Nanobody substitutions against a bacterial DUF1330 domain-containing protein

The starting design was a nanobody (VHH) seated against a helical face of a bacterial DUF1330 domain-containing protein, using all three CDR loops and part of its framework.

Target sequence: MAAYLLGQVNIKDPTLWQQYVKAVGESLTPYKAKVLLRGQWHKQLVGSSQFEQSVVIEFGSGEQLESWFHSPTYQSLVPLRDKAAEVHISSYSN

Starting nanobody: QVQLQESGGGLVQPGGSLRLSCAASGLTFEYYVMSWYRQAPGKERELVATTFSDLPSSQYADSVKGRFTISRDNAKNTVSLQMNSLKPEDTAVYYCNLASTSKRGLSEYWGQGTQVTVSS

Computed backbone of the complex, before any changes:
């Protein structure tokens, strides 16, 4: 039912990243999505890969998540995202 | 081939206004970001303002918020920067930037720059 976006981020340009984060927040409003976590890397407990930051965003459904991700509004932010950071984005469902 | 041409720079007194313009030619991307950057002598280039092809709001550096307004004319593929209440610290070369992402990756384009000088 609910769907979750997991973003994992290595920031290249912190100023551009802050602009992207603000713009993403505006793009999420029509979808009633909730940012559940925005976490900074602290320590590697198991495994060998790491990212500086992780984010979890909750959507009411997978359809809502995909509608947002493919929307013209979000897609127009992608060049800023790619200038600002290396990102891995995946989605999960319950 | 995307090319960017800036115009509108010049000399102005503190408190004055200028309007910069950036015309994009050869633009074939569906989604893109256009930004203004500036570089003062001896300083690193800094982002000033950003506009998006399909998000109506714009983003600004804290130092110019409330004084500068970025706007776009999609019919002419032009982005403008209205600069009000100019201060000596706004003196810099201003550069237009366009970025887009495709399956082939990020593409980035820069204009040649236009000088803005704020001095009494």
């Amino acid at each position: 039912m609910a769907a979750y976006l997991l973003g994992q981020v290595n920031i290249k340009d912190p100023t551009l990243w802050q602009q992207y984060v603000k713009a993403v927040g505006e793009s999420l409003t029509p979808y009633k999505a909730k940012v559940l976590l925005r976490g900074q890397w602290h320590k590697q407990l198991v495994g060998s890969s790491q990212f500086e930051q992780s984010v979890v965003i909750e959507f009411g459904s997978g359809e809502q998540l995909e509608s947002w991700f493919h929307s013209p509004t979000y897609q127009s932010l992608v060049p800023l995202r790619d200038k600002a950071a290396e990102v891995h984005i995946s989605s999960y469902s319950n | 081939q995307v090319q960017l041409q800036e115009s509108g720079g010049g000399l102005v007194q503190p408190g004055g206004s200028l309007r910069l313009s950036c015309a994009a030619s050869g633009l074939t991307f569906e989604y893109y970001v256009m930004s203004w950057y500036r570089q003062a002598p001896g300083k690193e280039r800094e982002l000033v303002a950003t506009t998006f092809s399909d998000l109506p709001s714009s983003q600004y550096a804290d130092s110019v918020k409330g004084r500068f307004t970025i706007s776009r004319d999609n019919a002419k593929n032009t982005v403008s920067l209205q600069m009000n209440s100019l201060k000596p610290e706004d003196t810099a070369v201003y550069y237009c930037n366009l970025a887009s992402t495709s399956k082939r990756g990020l593409s980035e384009y820069w204009g040649q720059g236009t000088q803005v000088t704020v001095s009494s």

Numbering runs sequentially along each chain and follows no antibody scheme. Binder Val33, Phe52 and Leu55 covered a hydrophobic patch formed by target Ala23, Leu77, Pro79 and Leu80, while binder Tyr31 and Asp54 lay against target Pro72 and Ser76. Binder Thr50 and Ser57 hydrogen-bonded to target Gln19 and Glu26, respectively. CDR3 gathered around target Asp82 and Lys83, meeting the lysine through Asn97, Ala99, Leu106 and Glu108, with help from framework Tyr37.

All structures, and all verdicts on whether binding rose, fell or held, were computed rather than measured. Each mutant was built from and compared with the incumbent, the best nanobody up to that point.

1. Val33→Trp, Thr50→Val, Gln59→Tyr and Ala99→Ile together ranked far lower than the starting design. No reliable pose emerged. Tryptophan may have been too large for the space beside target Pro79 and Leu80, and valine lacked the hydroxyl that Thr50 offered to target Gln19, but the four effects could not be separated.

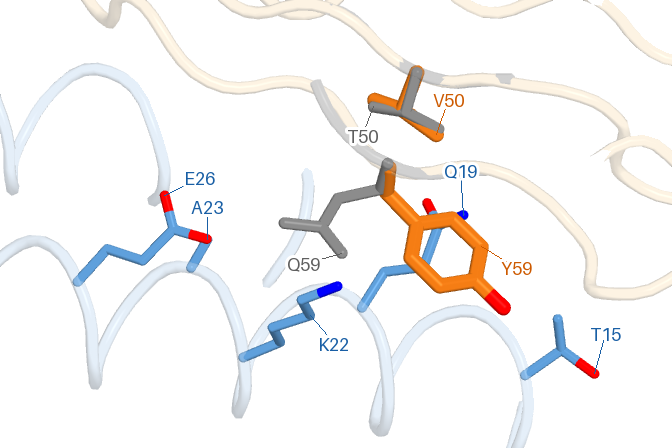
Gln59→Tyr and Thr50→Val are overlaid on the earlier pose near target Gln19, Lys22 and Glu26, with old side chains gray, new ones orange and target residues blue. Only one of the repeated predictions is pictured each time, with dashes for its possible hydrogen bonds; some don't hold up in repeat predictions, and the text doesn't count them.

2. With Glu108→Tyr, predicted affinity was far lower. The CDR3 glutamate had formed a salt bridge with target Lys83, and the mutant could not be placed with confidence. A neutral aromatic ring cannot supply that charge pairing, which suggested that the bridge was an important anchor.

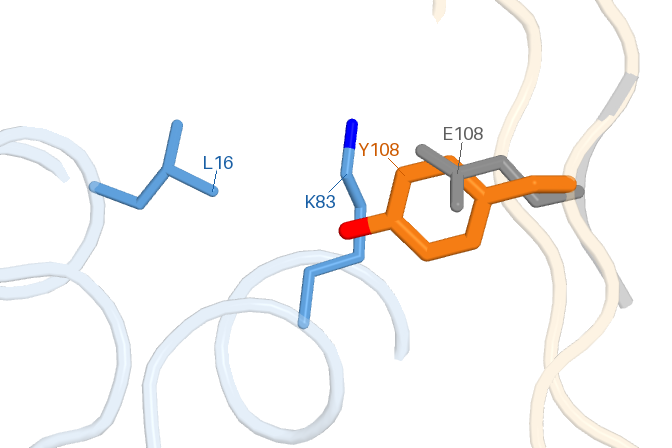
Glu108→Tyr is overlaid on the earlier pose beside target Leu16 and Lys83.

3. Thr101→Arg ranked about level with the incumbent and was not kept. Threonine in CDR3 had touched target Val78 and Asp82 and hydrogen-bonded to the aspartate. Arginine kept the packing and made a salt bridge to target Asp82, but also approached target Arg81, so repulsion may have cancelled the gain.

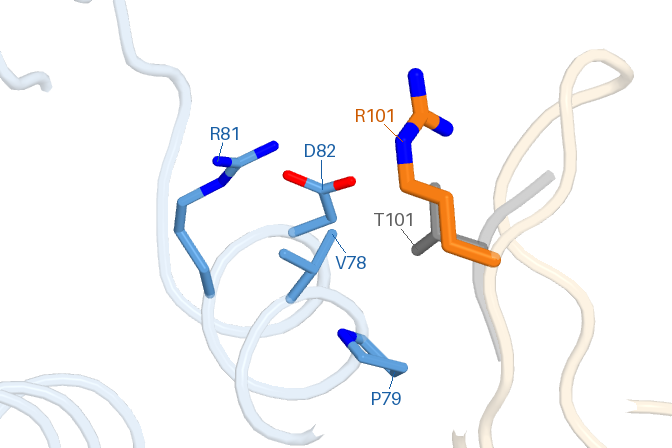
Thr101→Arg is shown with target Val78, Arg81 and Asp82.

4. Leu106→Phe made the modelled interaction much weaker. This CDR3 leucine had rested against target Pro79, Asp82 and Lys83, whereas phenylalanine gave no dependable pose. Both are hydrophobic, so the larger, flat ring was probably the wrong shape for the site.

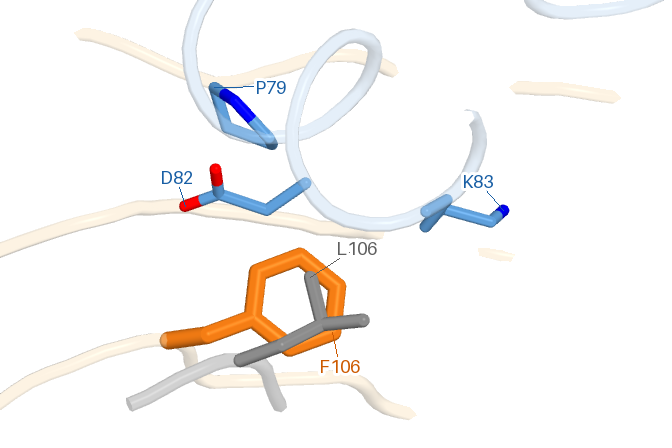
Leu106→Phe is shown with target Pro79, Asp82 and Lys83.

5. Asp54→Ala ranked higher and became the incumbent. The CDR2 aspartate had contacted target Pro72 and Ser76, with a backbone hydrogen bond to target Thr73. Alanine retained only the proline contact, but neighbouring binder Leu55 gained a backbone hydrogen bond to target Ser76. Removing a charge that had no positive partner may have reduced the cost of shedding water and let the loop settle.

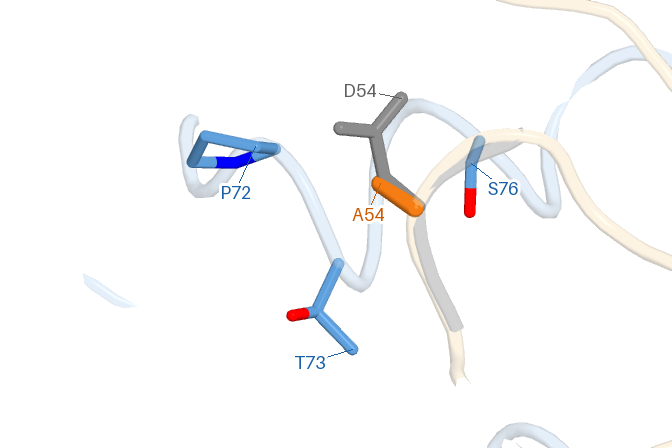
Asp54→Ala is shown with target Pro72, Thr73 and Ser76.

6. Predicted affinity was much lower after Glu30→Lys. Neither side chain at this CDR1 position touched the target consistently, yet the nanobody adopted a different pose. Direct contacts did not explain why the charge reversal mattered.

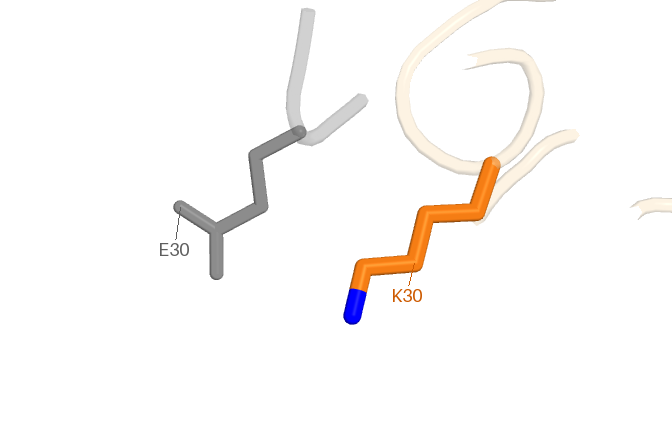
Glu30→Lys is shown with the old binder overlaid on the new pose and no target residue near enough to draw.

7. Val33→Pro ranked far below the incumbent. Valine had lain against target Pro79 and Leu80, and the mutant's placement was uncertain. Proline restricts the backbone and removes its amide hydrogen, so it may have distorted this end of CDR1.

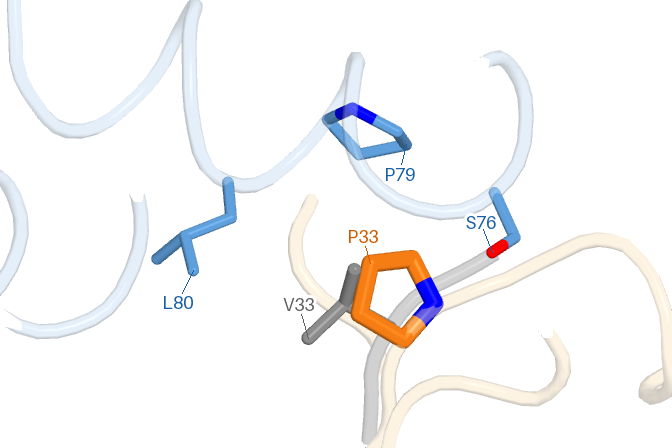
Val33→Pro is overlaid on the earlier pose near target Ser76, Pro79 and Leu80.

8. Combining Tyr32→Phe, Ala54→Trp, Leu55→Trp and Thr101→Ser greatly weakened the modelled interaction. No convincing complex was found. Binder Leu55 had fitted against target Ala23, Thr73 and Leu77, and Ala54 against target Pro72. Adjacent tryptophans plausibly overfilled that space, although neither was tested alone.

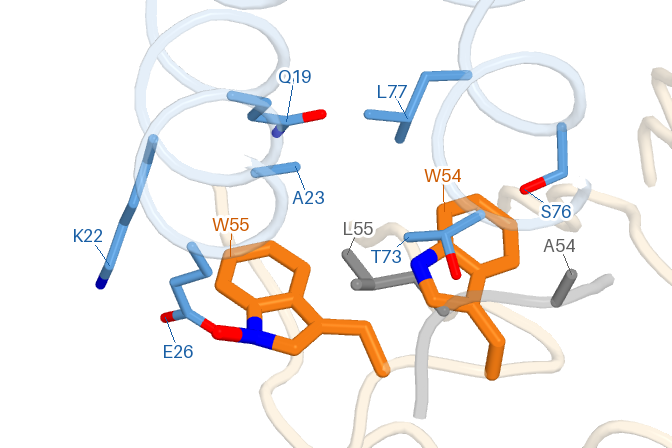
Leu55→Trp and Ala54→Trp are shown with target Ala23, Thr73, Ser76 and Leu77.

9. The mutant carrying Tyr31→Asp, Ala54→Leu, Ser57→Gly and Asn97→Asp ranked far lower. Its pose changed, and binder positions 31 and 57 lost their regular contacts. Leu54 now lay against target Lys22 and Glu26, while Asp97 paired with target Lys32 in place of asparagine's hydrogen bond to target Lys83. The new contacts apparently did not make up for the lost arrangement.

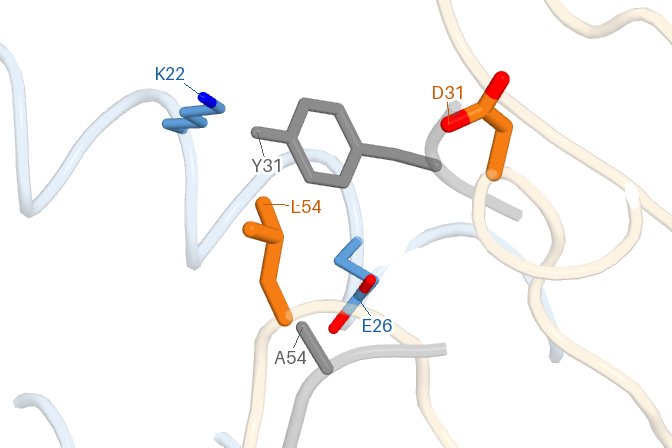
Ala54→Leu and Tyr31→Asp are shown with target Lys22 and Glu26, the old binder overlaid on the new pose.

10. Tyr31→Leu lowered predicted affinity. Leucine reached the same target residues, Pro72, Gln75 and Ser76, but contacts shifted elsewhere. Binder Val33, Leu55 and Ala99 lost interactions with target Leu80, Ser76 and Lys83, respectively, while Ala54 gained a backbone hydrogen bond to target Thr73 and Thr101 met target Pro79. The broad tyrosine ring may have seated the whole interface better.

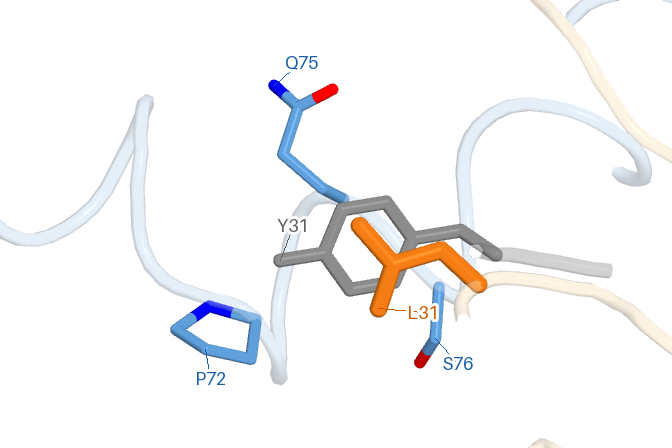
Tyr31→Leu is shown with target Pro72, Gln75 and Ser76.

11. Thr101→Ser left the modelled interaction essentially unchanged, and threonine stayed. Serine preserved the hydrogen bond to target Asp82 but gave up packing against that residue and target Val78. Threonine's methyl group therefore seemed to contribute little.

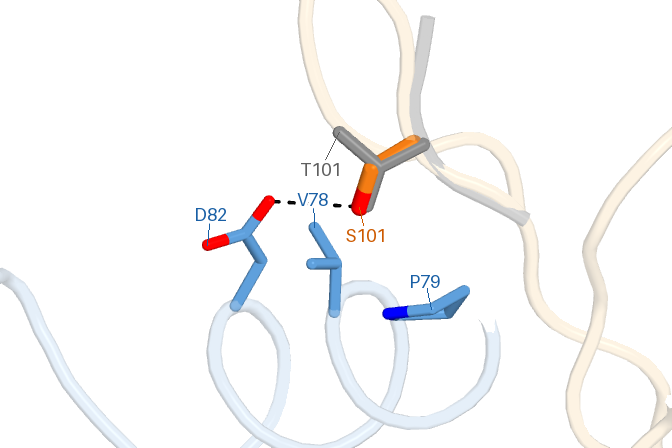
Thr101→Ser is shown with target Val78, Pro79 and Asp82.

12. Tyr31→Arg, Ser53→Arg, Gln59→Tyr and Ala99→Val gave a far lower predicted affinity. The resulting pose was too uncertain to interpret. Tyr31 had contacted target Pro72, Gln75 and Ser76, and Ser53 had just grazed that serine. Long cationic side chains may have suited this uncharged patch poorly, though the other substitutions could also have been responsible.

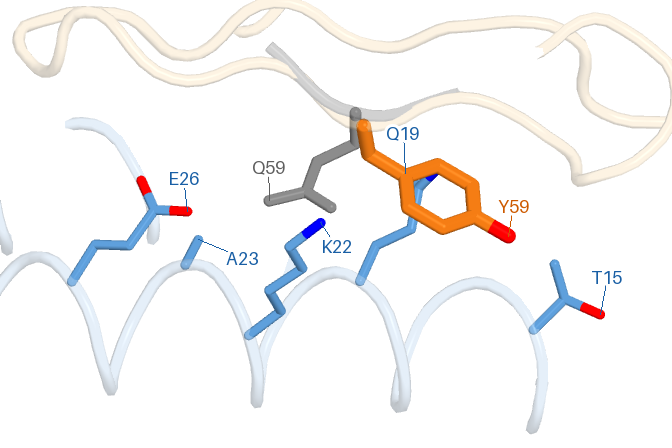
Gln59→Tyr is overlaid on the earlier pose near target Gln19, Lys22 and Glu26.

13. With Tyr31→Met, Ala54→Asn, Gln59→Met and Asn97→Tyr, the nanobody ranked much lower. It had no well-defined placement. The set removed the ring beside target Pro72 and replaced the amide side chains facing target Gln19 and Lys83, leaving several possible causes.

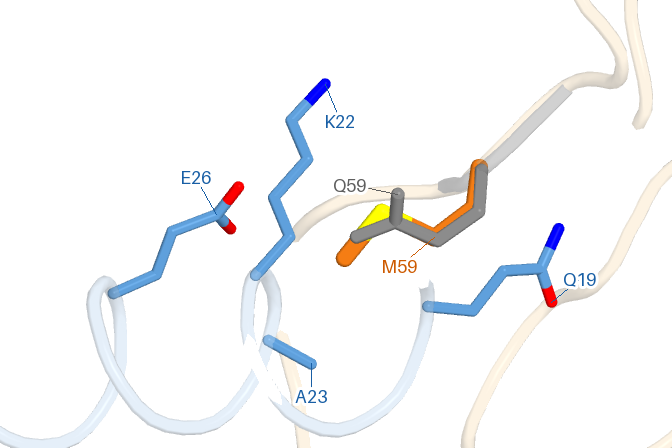
Gln59→Met is overlaid on the earlier pose near target Gln19, Lys22, Ala23 and Glu26.

14. Ser100→Val strengthened the modelled interaction and was carried forward with Ala54. Serine and valine alike only brushed target Pro79, so the contacts did not account for the gain. One possibility was that the branched side chain steadied CDR3.

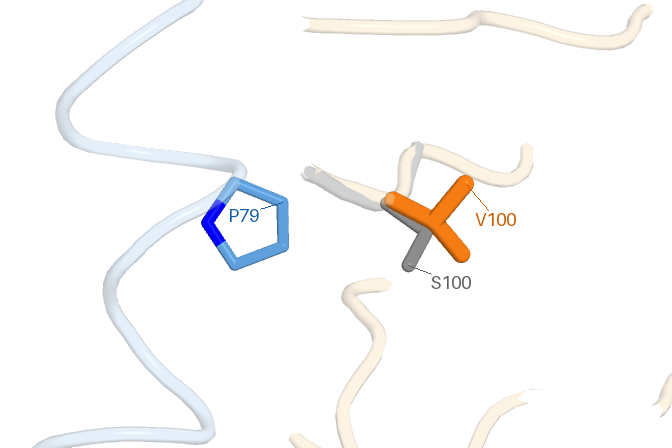
Ser100→Val is shown beside target Pro79.

15. After Lys103→Arg, predicted affinity was about the same, and the incumbent stood. Neither CDR3 side chain made lasting contact with the target, and both were positively charged, consistent with a neutral exchange.

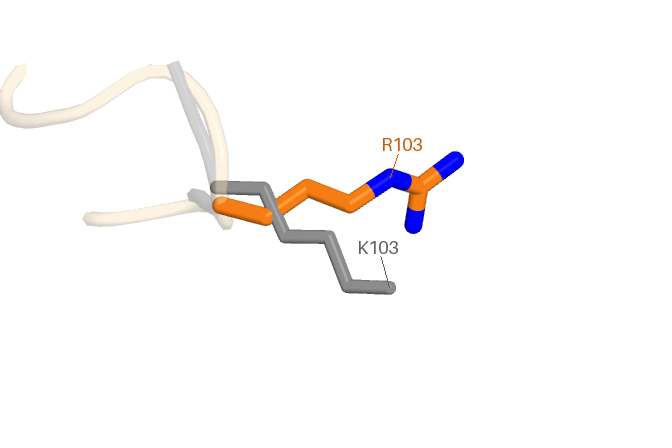
Lys103→Arg is shown with no target residue near enough to draw.

16. Val33→Ser made predicted affinity far lower. Valine's contacts with target Pro79 and Leu80 gave way to an unresolved pose. A small polar side chain probably covered this nonpolar surface poorly. Taken with the proline mutant, this suggested a need for both hydrophobic character and suitable geometry.

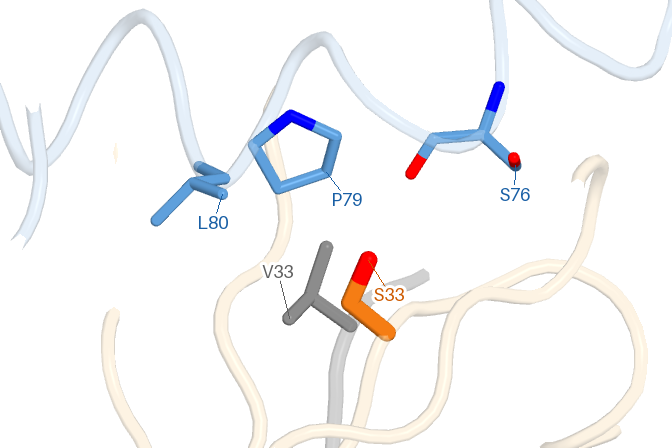
Val33→Ser is overlaid on the earlier pose near target Ser76, Pro79 and Leu80.

17. Leu106→Arg ranked far lower. No trustworthy pose replaced leucine's fit against target Pro79, Asp82 and Lys83. Although arginine could in principle pair with the aspartate, it would also bring positive charge near the lysine. As with phenylalanine, losing a compact aliphatic fit was a likely cause.

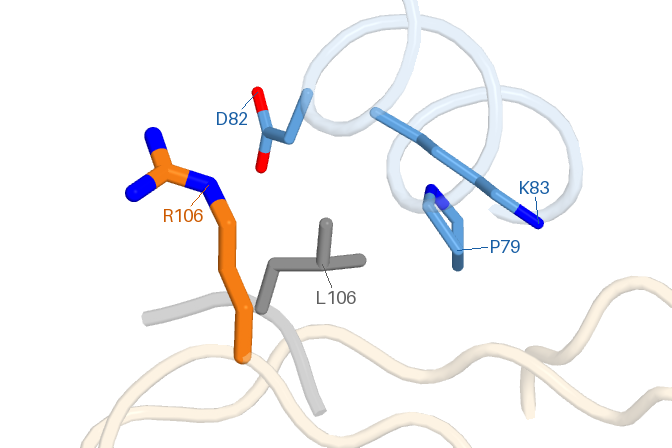
Leu106→Arg is shown with target Pro79, Asp82 and Lys83.

18. Phe29→Ser, Glu30→Lys, Ala99→Leu and Lys103→Arg together ranked higher, and all four entered the incumbent. Only position 99 touched the target steadily, with leucine keeping alanine's contact to target Lys83 and adding target Pro79. Binder Gln59 gained a hydrogen bond to target Gln19. Meanwhile Val33 left target Leu80, and Tyr37 and Leu55 lost their hydrogen bonds to target Lys83 and Ser76. Fuller packing by Leu99 was a plausible contributor, but no mutant isolated it. Lys30, so costly on its own earlier, was tolerated in this setting.

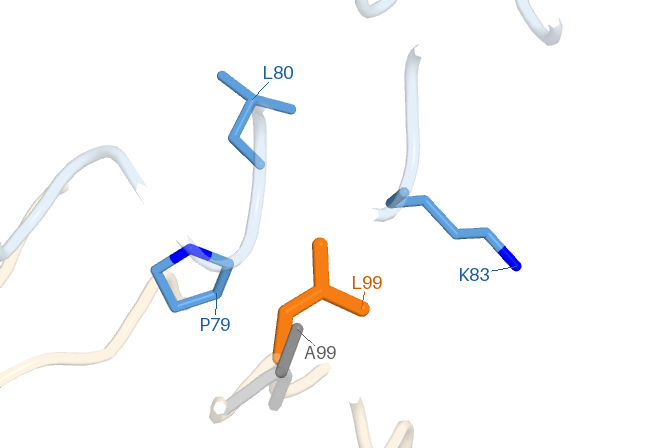
Ala99→Leu is shown with target Pro79, Leu80 and Lys83.

19. Val33→Leu, Ala54→Val, Leu99→Ala and Arg103→Lys left the modelled interaction much weaker. Leu33 touched target Leu80 instead of Pro79, Ala99 also lost that proline, and Val54 added target Ser76. Binder Phe52 and Leu55 came away from target Ala23, and Leu47 from target Gln19. Hydrogen bonds returned from Tyr37 and Asn97 to target Lys83 and from Thr101 to target Asp82. The lost packing seemed to outweigh them, though no single substitution could be blamed.

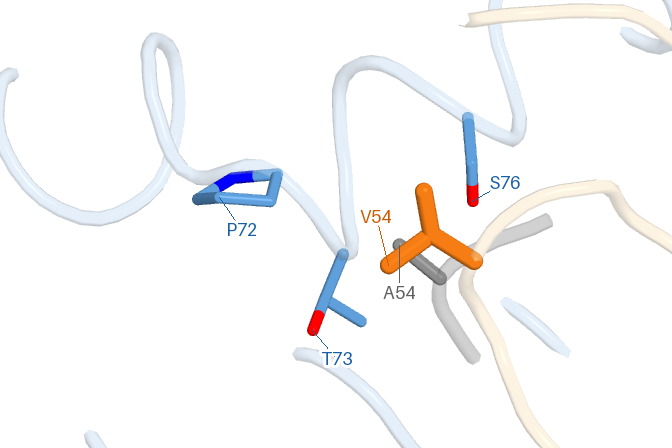
Ala54→Val is shown with target Pro72, Thr73 and Ser76.

The best design overall was mutant 18, carrying Phe29→Ser, Glu30→Lys, Asp54→Ala, Ala99→Leu, Ser100→Val and Lys103→Arg. It ranked far higher than the start, and its interface was predicted with confidence.

Final nanobody: QVQLQESGGGLVQPGGSLRLSCAASGLTSKYYVMSWYRQAPGKERELVATTFSALPSSQYADSVKGRFTISRDNAKNTVSLQMNSLKPEDTAVYYCNLLVTSRRGLSEYWGQGTQVTVSS

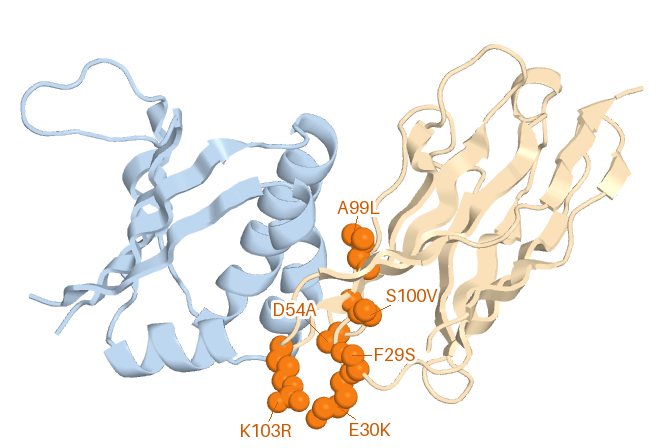
The whole final complex is shown with the target pale blue, the binder pale orange and side chains that differ from the start as orange spheres.

The predictions favored closely fitting aliphatic side chains around target Pro79 and Lys83, supplied by binder Val33, Leu99 and Leu106, with acidic Glu108 paired to the lysine. They preferred aromatic Tyr31 and small, neutral Ala54 beside target Pro72, and valine over serine at binder position 100 for reasons that stayed unclear. The best design also kept hydrophobic Phe52 and Leu55 over target Ala23 and Leu77, polar Thr50 and Gln59 at target Gln19, and Ser57 at target Glu26, although none of these five, nor Leu99, was tested singly.

Binder positions 101 and 103 tolerated the single substitutions tried. The predictions argued against proline or serine at 33, phenylalanine or arginine at 106, tyrosine at 108 and an isolated charge reversal at 30. Every mutant that replaced several contacting residues at once ranked far lower, so the computed evidence favored preserving the packed core and its salt bridge while altering contact positions one at a time.